# Mutating a nanobody against a four helix bundle protein

The target is a four helix bundle protein from Bacteroidota.

Target sequence: MQNFKELHIWQESMELVKEIYIITSAYPEAEKFGLVQQMRRAAVSIPSNIAEGAGRNSLLEFKRFLTISISSSNELETQLGISEMMDFIEEDVSKELQHKINILRKRVYSFIKAIDHSTNTISKT

Starting nanobody, numbered sequentially along the chain: QVQLQESGGGLVQAGGSLRLSCTVSGRTPGSDALGWFRQAAGKGREFVAAMYVGSDLSYHTDSVKGRFTISKDSAKNTMYLQMNSLKPEDTAVYYCAHRGRYTGRLSRPDDYNWGQGTQVTVSS

Co-folded model of the target and the binder:
């Protein structure tokens, strides 16, 4: 059983959640139950699914939850694009957050790749 | 109420550097913004740069990108504007500014509270 708090992908995703809460606190009040709520839900889902997967007894289950985290990161990136289109944030702010999402996504994919190699090796023996 | 005190202005030759400081008193949640505006003689106030209190996310106006850098030291409750490669066109009174209640982009001037200002003069 791996301590999920020691995973870099979890730590980085938690920092991303903090930044999403910071920027969405500056969105118009009309978005409180719209884009703000949706973005915060998508952001929180990323580390939540990493932690859920790390708690499973199976590398295949871990991979499944990591895939959900990737899907949530795509949703969040789309919502950042919408935020930029609506002039809620500057392009520079949006691009920096999208860059952080891309780095995180690449690290999660690398983790999944390592799981695929391990499970493929195990099943051939 | 947030209190703002600027310092670090002065006279500098073109191509030189200055660092402006702003000490911030009072509560500033992470979603607040801190920034710098400037006003040249006979002109309106112009946005220079701003950042969120709780992150390193920032925005600089195009005319200062690559030359000016906004930063903060949360332990000292101080915001800085590092100004490099200064030009005579940068001559202005520089104002530290704080915005507590959102409302969209960092560069948006609405709802900023202003400090007293510090003069920066760039000679040719």

All structures here are models, so every effect on binding is a prediction and not a measurement.

## A33→T and G100→A

The starting nanobody is the first template, the design to which each mutant is compared. Neither A33 in its CDR1 nor G100 in its CDR3 touches the target consistently. Enlarging both is predicted to be damaging, and the mutant has no reliable docked position. These small residues may matter for loop shape, though their effects cannot be separated.

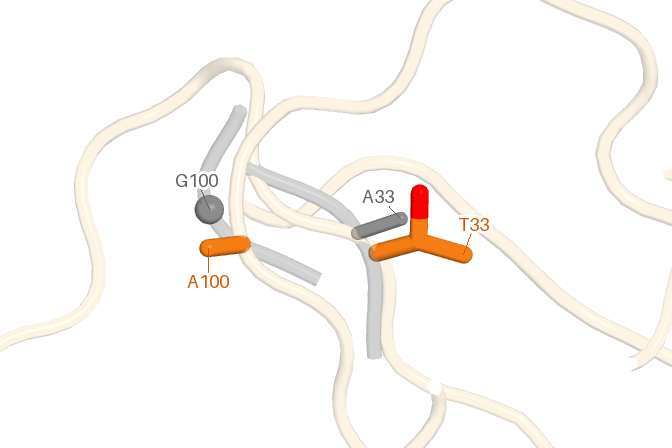
A33→T and G100→A, with old side chains gray and new ones orange; target residues, blue in the close-ups, are too distant to be drawn here. In every panel, a dashed line is a polar contact in that particular model; the description keeps to bonds found in a majority of the models.

## S55→T

Binder S55, in CDR2, rests against target E19. Threonine is predicted to be tolerated, with no clear gain, so the template keeps serine. T55 hydrogen-bonds to E19 and reaches target I22, while binder L57 loses E19 and binder L106 gains packing on target E90. These changes may roughly cancel.

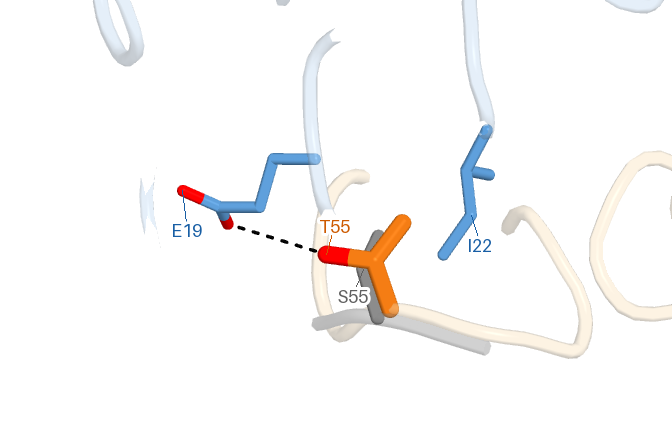
S55→T with target E19 and I22.

## R105→Y

In CDR3, binder R105 lies against target D87, I89 and E90 and forms a salt bridge with D87. The calculation strongly disfavors tyrosine and finds no convincing pose. A neutral aromatic ring cannot make that salt bridge and probably suits this acidic loop poorly.

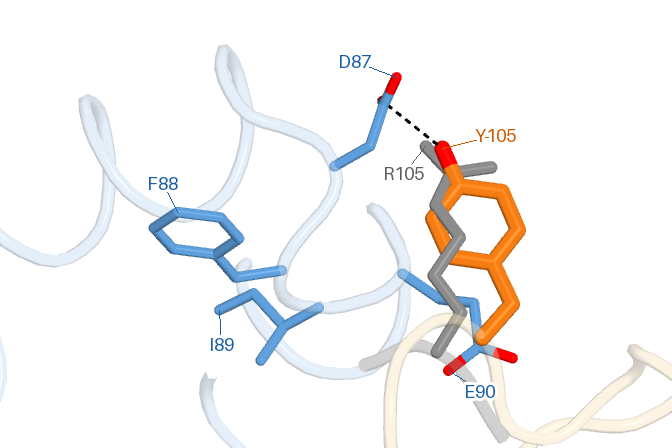
R105→Y with target D87, F88, I89 and E90.

## S58→W

Binder S58, in CDR2, only grazes target D92 and V93. Tryptophan here is predicted to be damaging, and the complex becomes uncertain. The bulky ring may disturb binder neighbors L57 and Y59, which both contact the target.

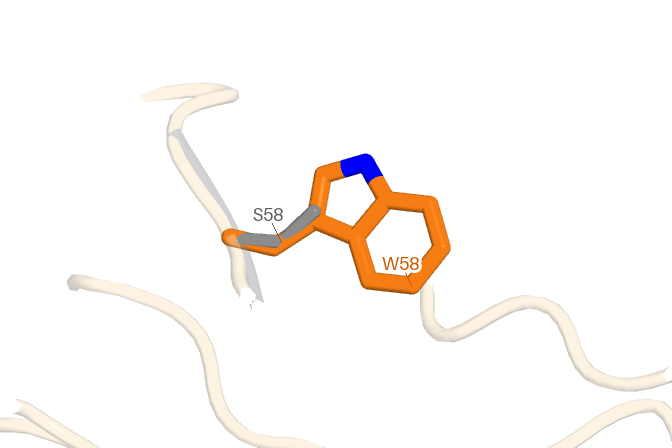
S58→W, with no target residue near enough to draw.

## G30→N and Y52→N

Binder G30, in CDR1, brushes target I22, while Y52, in CDR2, packs against target I22 and I23. The pair is strongly disfavored by the calculation, leaving no dependable pose. Removing an aromatic ring from a hydrophobic patch is a plausible cause, but neither mutation is tested alone.

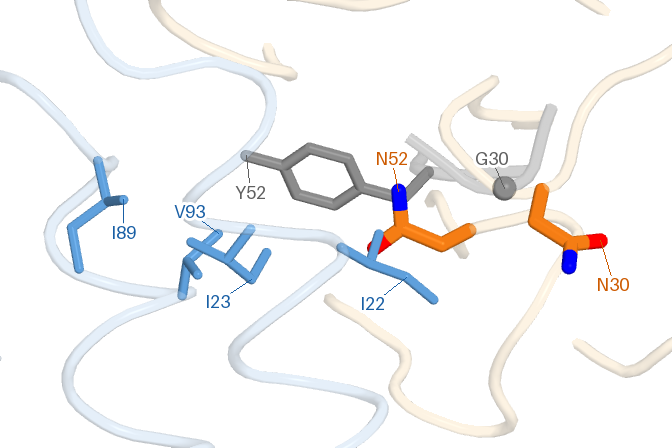
G30→N and Y52→N with target I22, I23, I89 and V93.

## L57→N and R105→I

Binder L57 nestles among target E19, V93, E96 and L97, and binder R105 pairs with target D87. This mutant is predicted to be severely damaging, and its placement is unresolved. It gives up both a hydrophobic side chain and a positive charge, and either loss could be responsible.

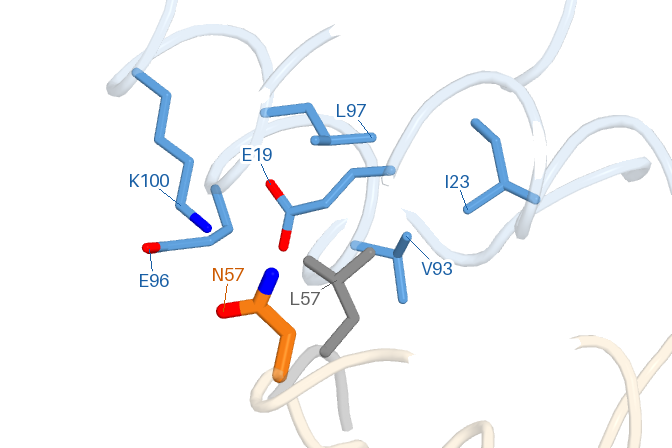
L57→N, laid onto the template's pose, with target E19, I23, V93, E96, L97 and K100.

## L106→Y

Binder L106, in CDR3, hydrogen-bonds to target E90 through its backbone. The calculation disfavors tyrosine. That bond survives and binder Y52 gains target V93, but binder G54 and G104 lose their backbone hydrogen bonds to target K18 and A26, respectively. Binder R105 also slips off target I89. The larger ring may shift the whole nanobody.

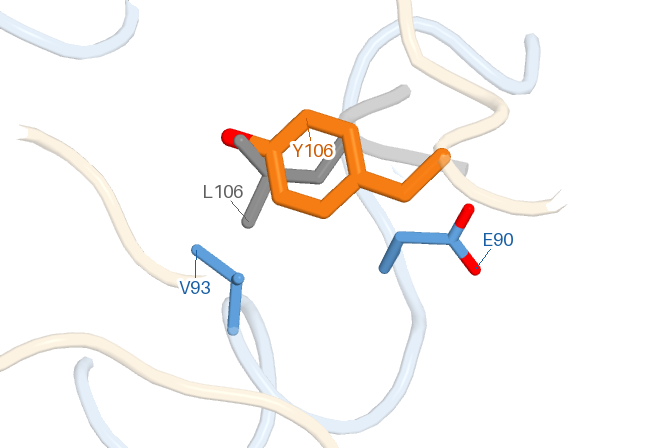
L106→Y with target E90 and V93.

## G54→T

The backbone of binder G54, in CDR2, hydrogen-bonds to target K18. Threonine is predicted to be highly damaging, and no trustworthy pose emerges. Glycine can adopt backbone angles that a β-branched residue resists, and this turn may need them.

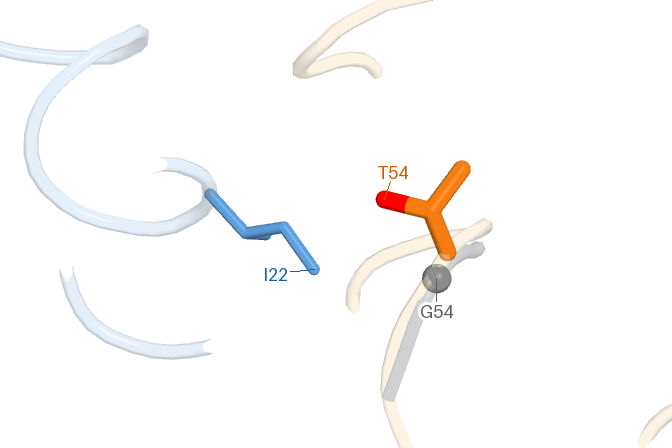
G54→T with target I22.

## R105→K

Binder R105 bridges to target D87 and lies along I89 and E90. Lysine is predicted to be advantageous, and this mutant becomes the template. K105 keeps the same packing partners and the salt bridge. Retaining the charge probably sets it apart from tyrosine and isoleucine, but the contacts do not explain its edge over arginine.

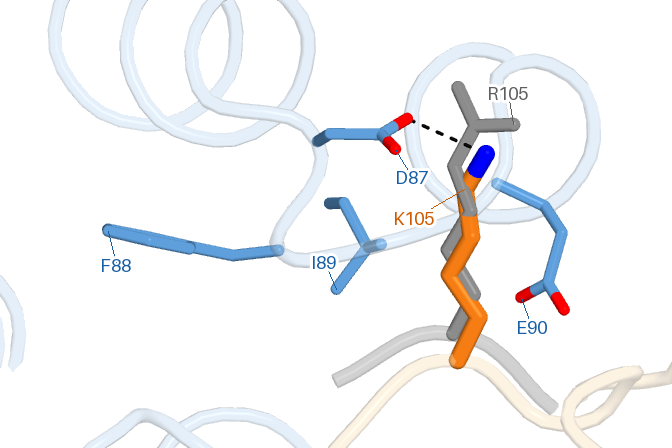
R105→K with target D87, F88, I89 and E90.

## G30→D and S31→T

In CDR1, binder G30 barely reaches target I22, and S31 skims target I22 and S25. The calculation favors the double mutant, and both mutations enter the template. D30 forms a salt bridge with target K18, while T31 packs against I22 and S25. A complementary charge and an added methyl group could each help, though their shares are unknown.

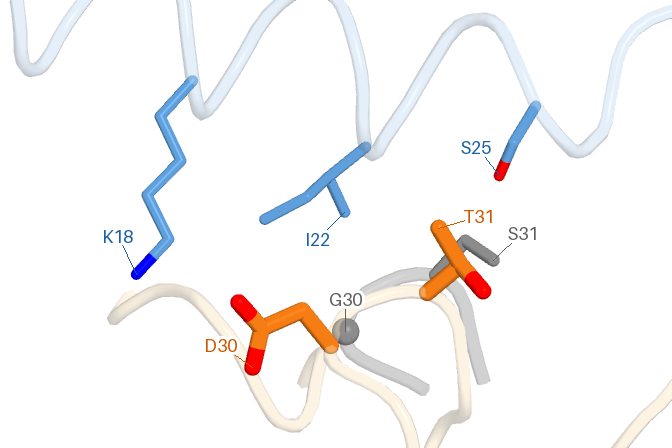
G30→D and S31→T with target K18, I22 and S25.

## S58→N and L106→S

Binder S58 now lightly touches target V93, and binder L106 holds target E90 by its backbone. Together these mutations are predicted to be very damaging. N58 remains marginal and binder Y59 gains V93, but S106 hardly meets E90, and binder S107 loses its hydrogen bonds to that glutamate. Leucine may help position this stretch of CDR3, although N58 could also contribute.

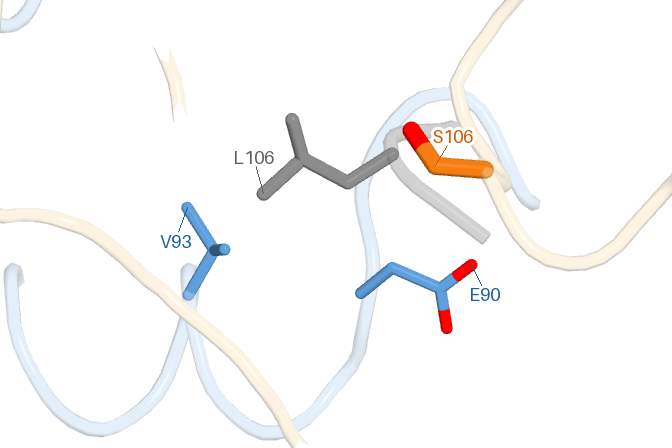
L106→S with target E90 and V93.

## K105→R

Binder K105 contacts target D87, I89 and E90, and this mutation restores the original residue. Arginine is disfavored by the calculation, so lysine stays. The packing partners and the salt bridge with D87 are again unchanged. The preference for lysine thus holds with the new CDR1, still without an explanation from the contacts.

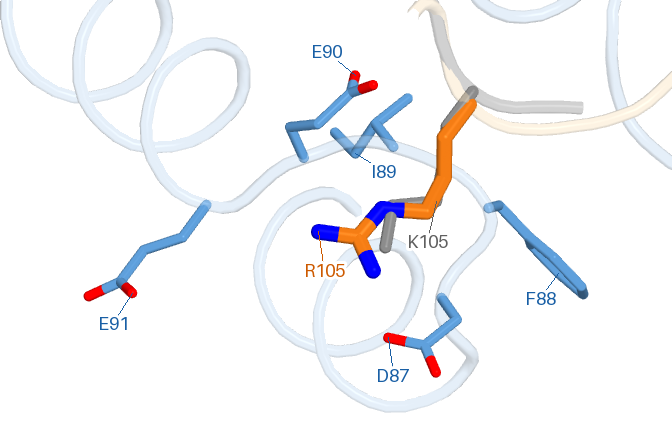
K105→R with target D87, F88, I89, E90 and E91.

## L57→I

In the present template, binder L57 sits against target E19, E96 and L97. Its isomer is predicted to be damaging. I57 keeps those partners and even adds target V93, so the contacts alone do not account for the result. Branching closer to the backbone may fit this site less comfortably.

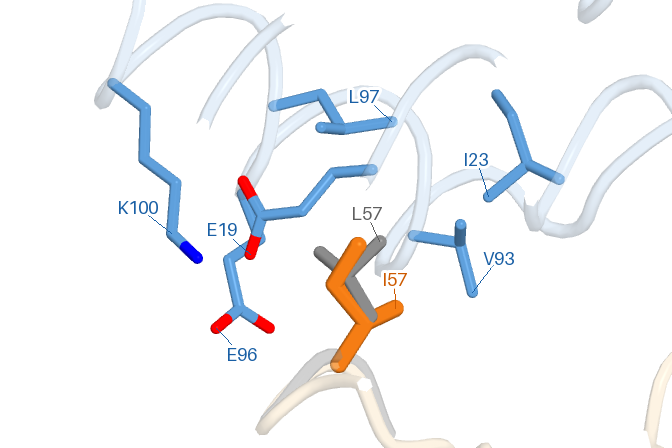
L57→I with target E19, I23, V93, E96, L97 and K100.

## D30→P and L106→F

Binder D30 pairs with target K18, and the backbone of binder L106 bonds to target E90. The calculation heavily disfavors this combination. P30 packs on target I22 but cannot form the salt bridge. F106 retains its backbone bond and binder L57 gains target V93, yet binder S107 loses its hydrogen bonds to E90. Polar contacts disappear in both loops, so either mutation may be to blame.

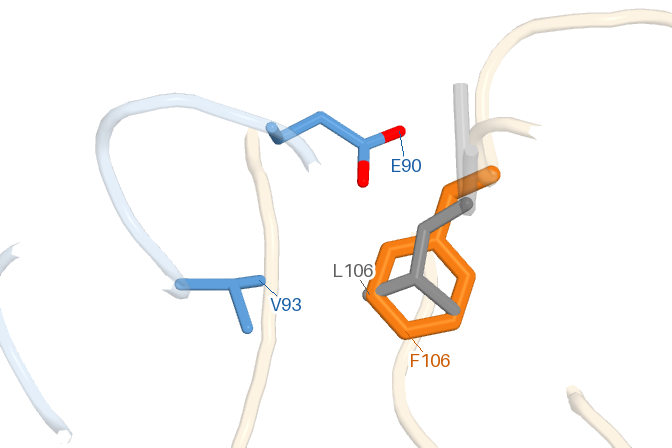
L106→F with target E90 and V93.

## Y102→G

Binder Y102, in CDR3, only glances off target S25 and A26 in this template. Removing its ring is predicted to be advantageous, and the mutation is kept. G102 makes just faint contact with A26, so no new interaction at this position explains the gain. Glycine may let the loop settle more easily.

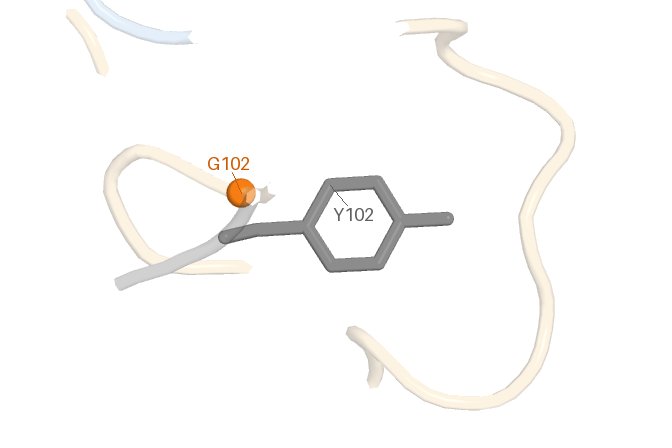
Y102→G, with no target residue near enough to draw.

## The final design

The best design overall carries G30→D, S31→T, Y102→G and R105→K. The calculation favors it over the starting nanobody by a wide margin and models its interface with confidence.

Final sequence: QVQLQESGGGLVQAGGSLRLSCTVSGRTPDTDALGWFRQAAGKGREFVAAMYVGSDLSYHTDSVKGRFTISKDSAKNTMYLQMNSLKPEDTAVYYCAHRGRGTGKLSRPDDYNWGQGTQVTVSS

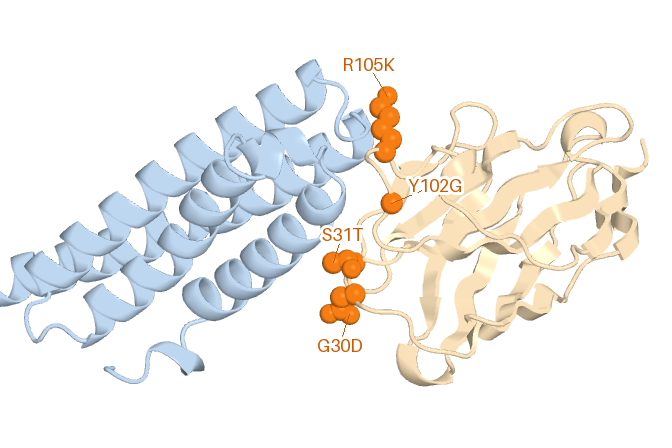
The final complex, with the target pale blue, the binder pale orange and side chains that differ from the start as orange spheres.

## What this target wants from a binder

On the target's helix running through K18 to A26, the predictions favor an acidic partner for K18 and nonpolar packing against I22 and I23. Binder D30 and T31, favored as a pair, supply these together with Y52. Binder G54 and G104 add backbone hydrogen bonds to target K18 and A26, and binder R101 rests on target S25. Beside target E19, serine or threonine serves about equally at binder position 55. Leucine is preferred at binder position 57, against target E19, E96 and L97.

On the target's acidic loop, the predictions favor a positive residue facing D87, with lysine ahead of arginine at binder position 105. Target E90 takes hydrogen bonds from the binder's L106 backbone and S107. Nearby, binder Y59 packs on target E90 and D92, and framework K65 forms a salt bridge with D92.

The calculation argues against a neutral residue at binder position 105, threonine at 54, tryptophan at 58, and enlarging 33 and 100 together. Every mutant replacing L106 or Y52 is also disfavored, though most carry another mutation. Extra contact is no guarantee of better predicted binding: isoleucine at 57 touches more and fares worse, while glycine at 102 touches less and fares better.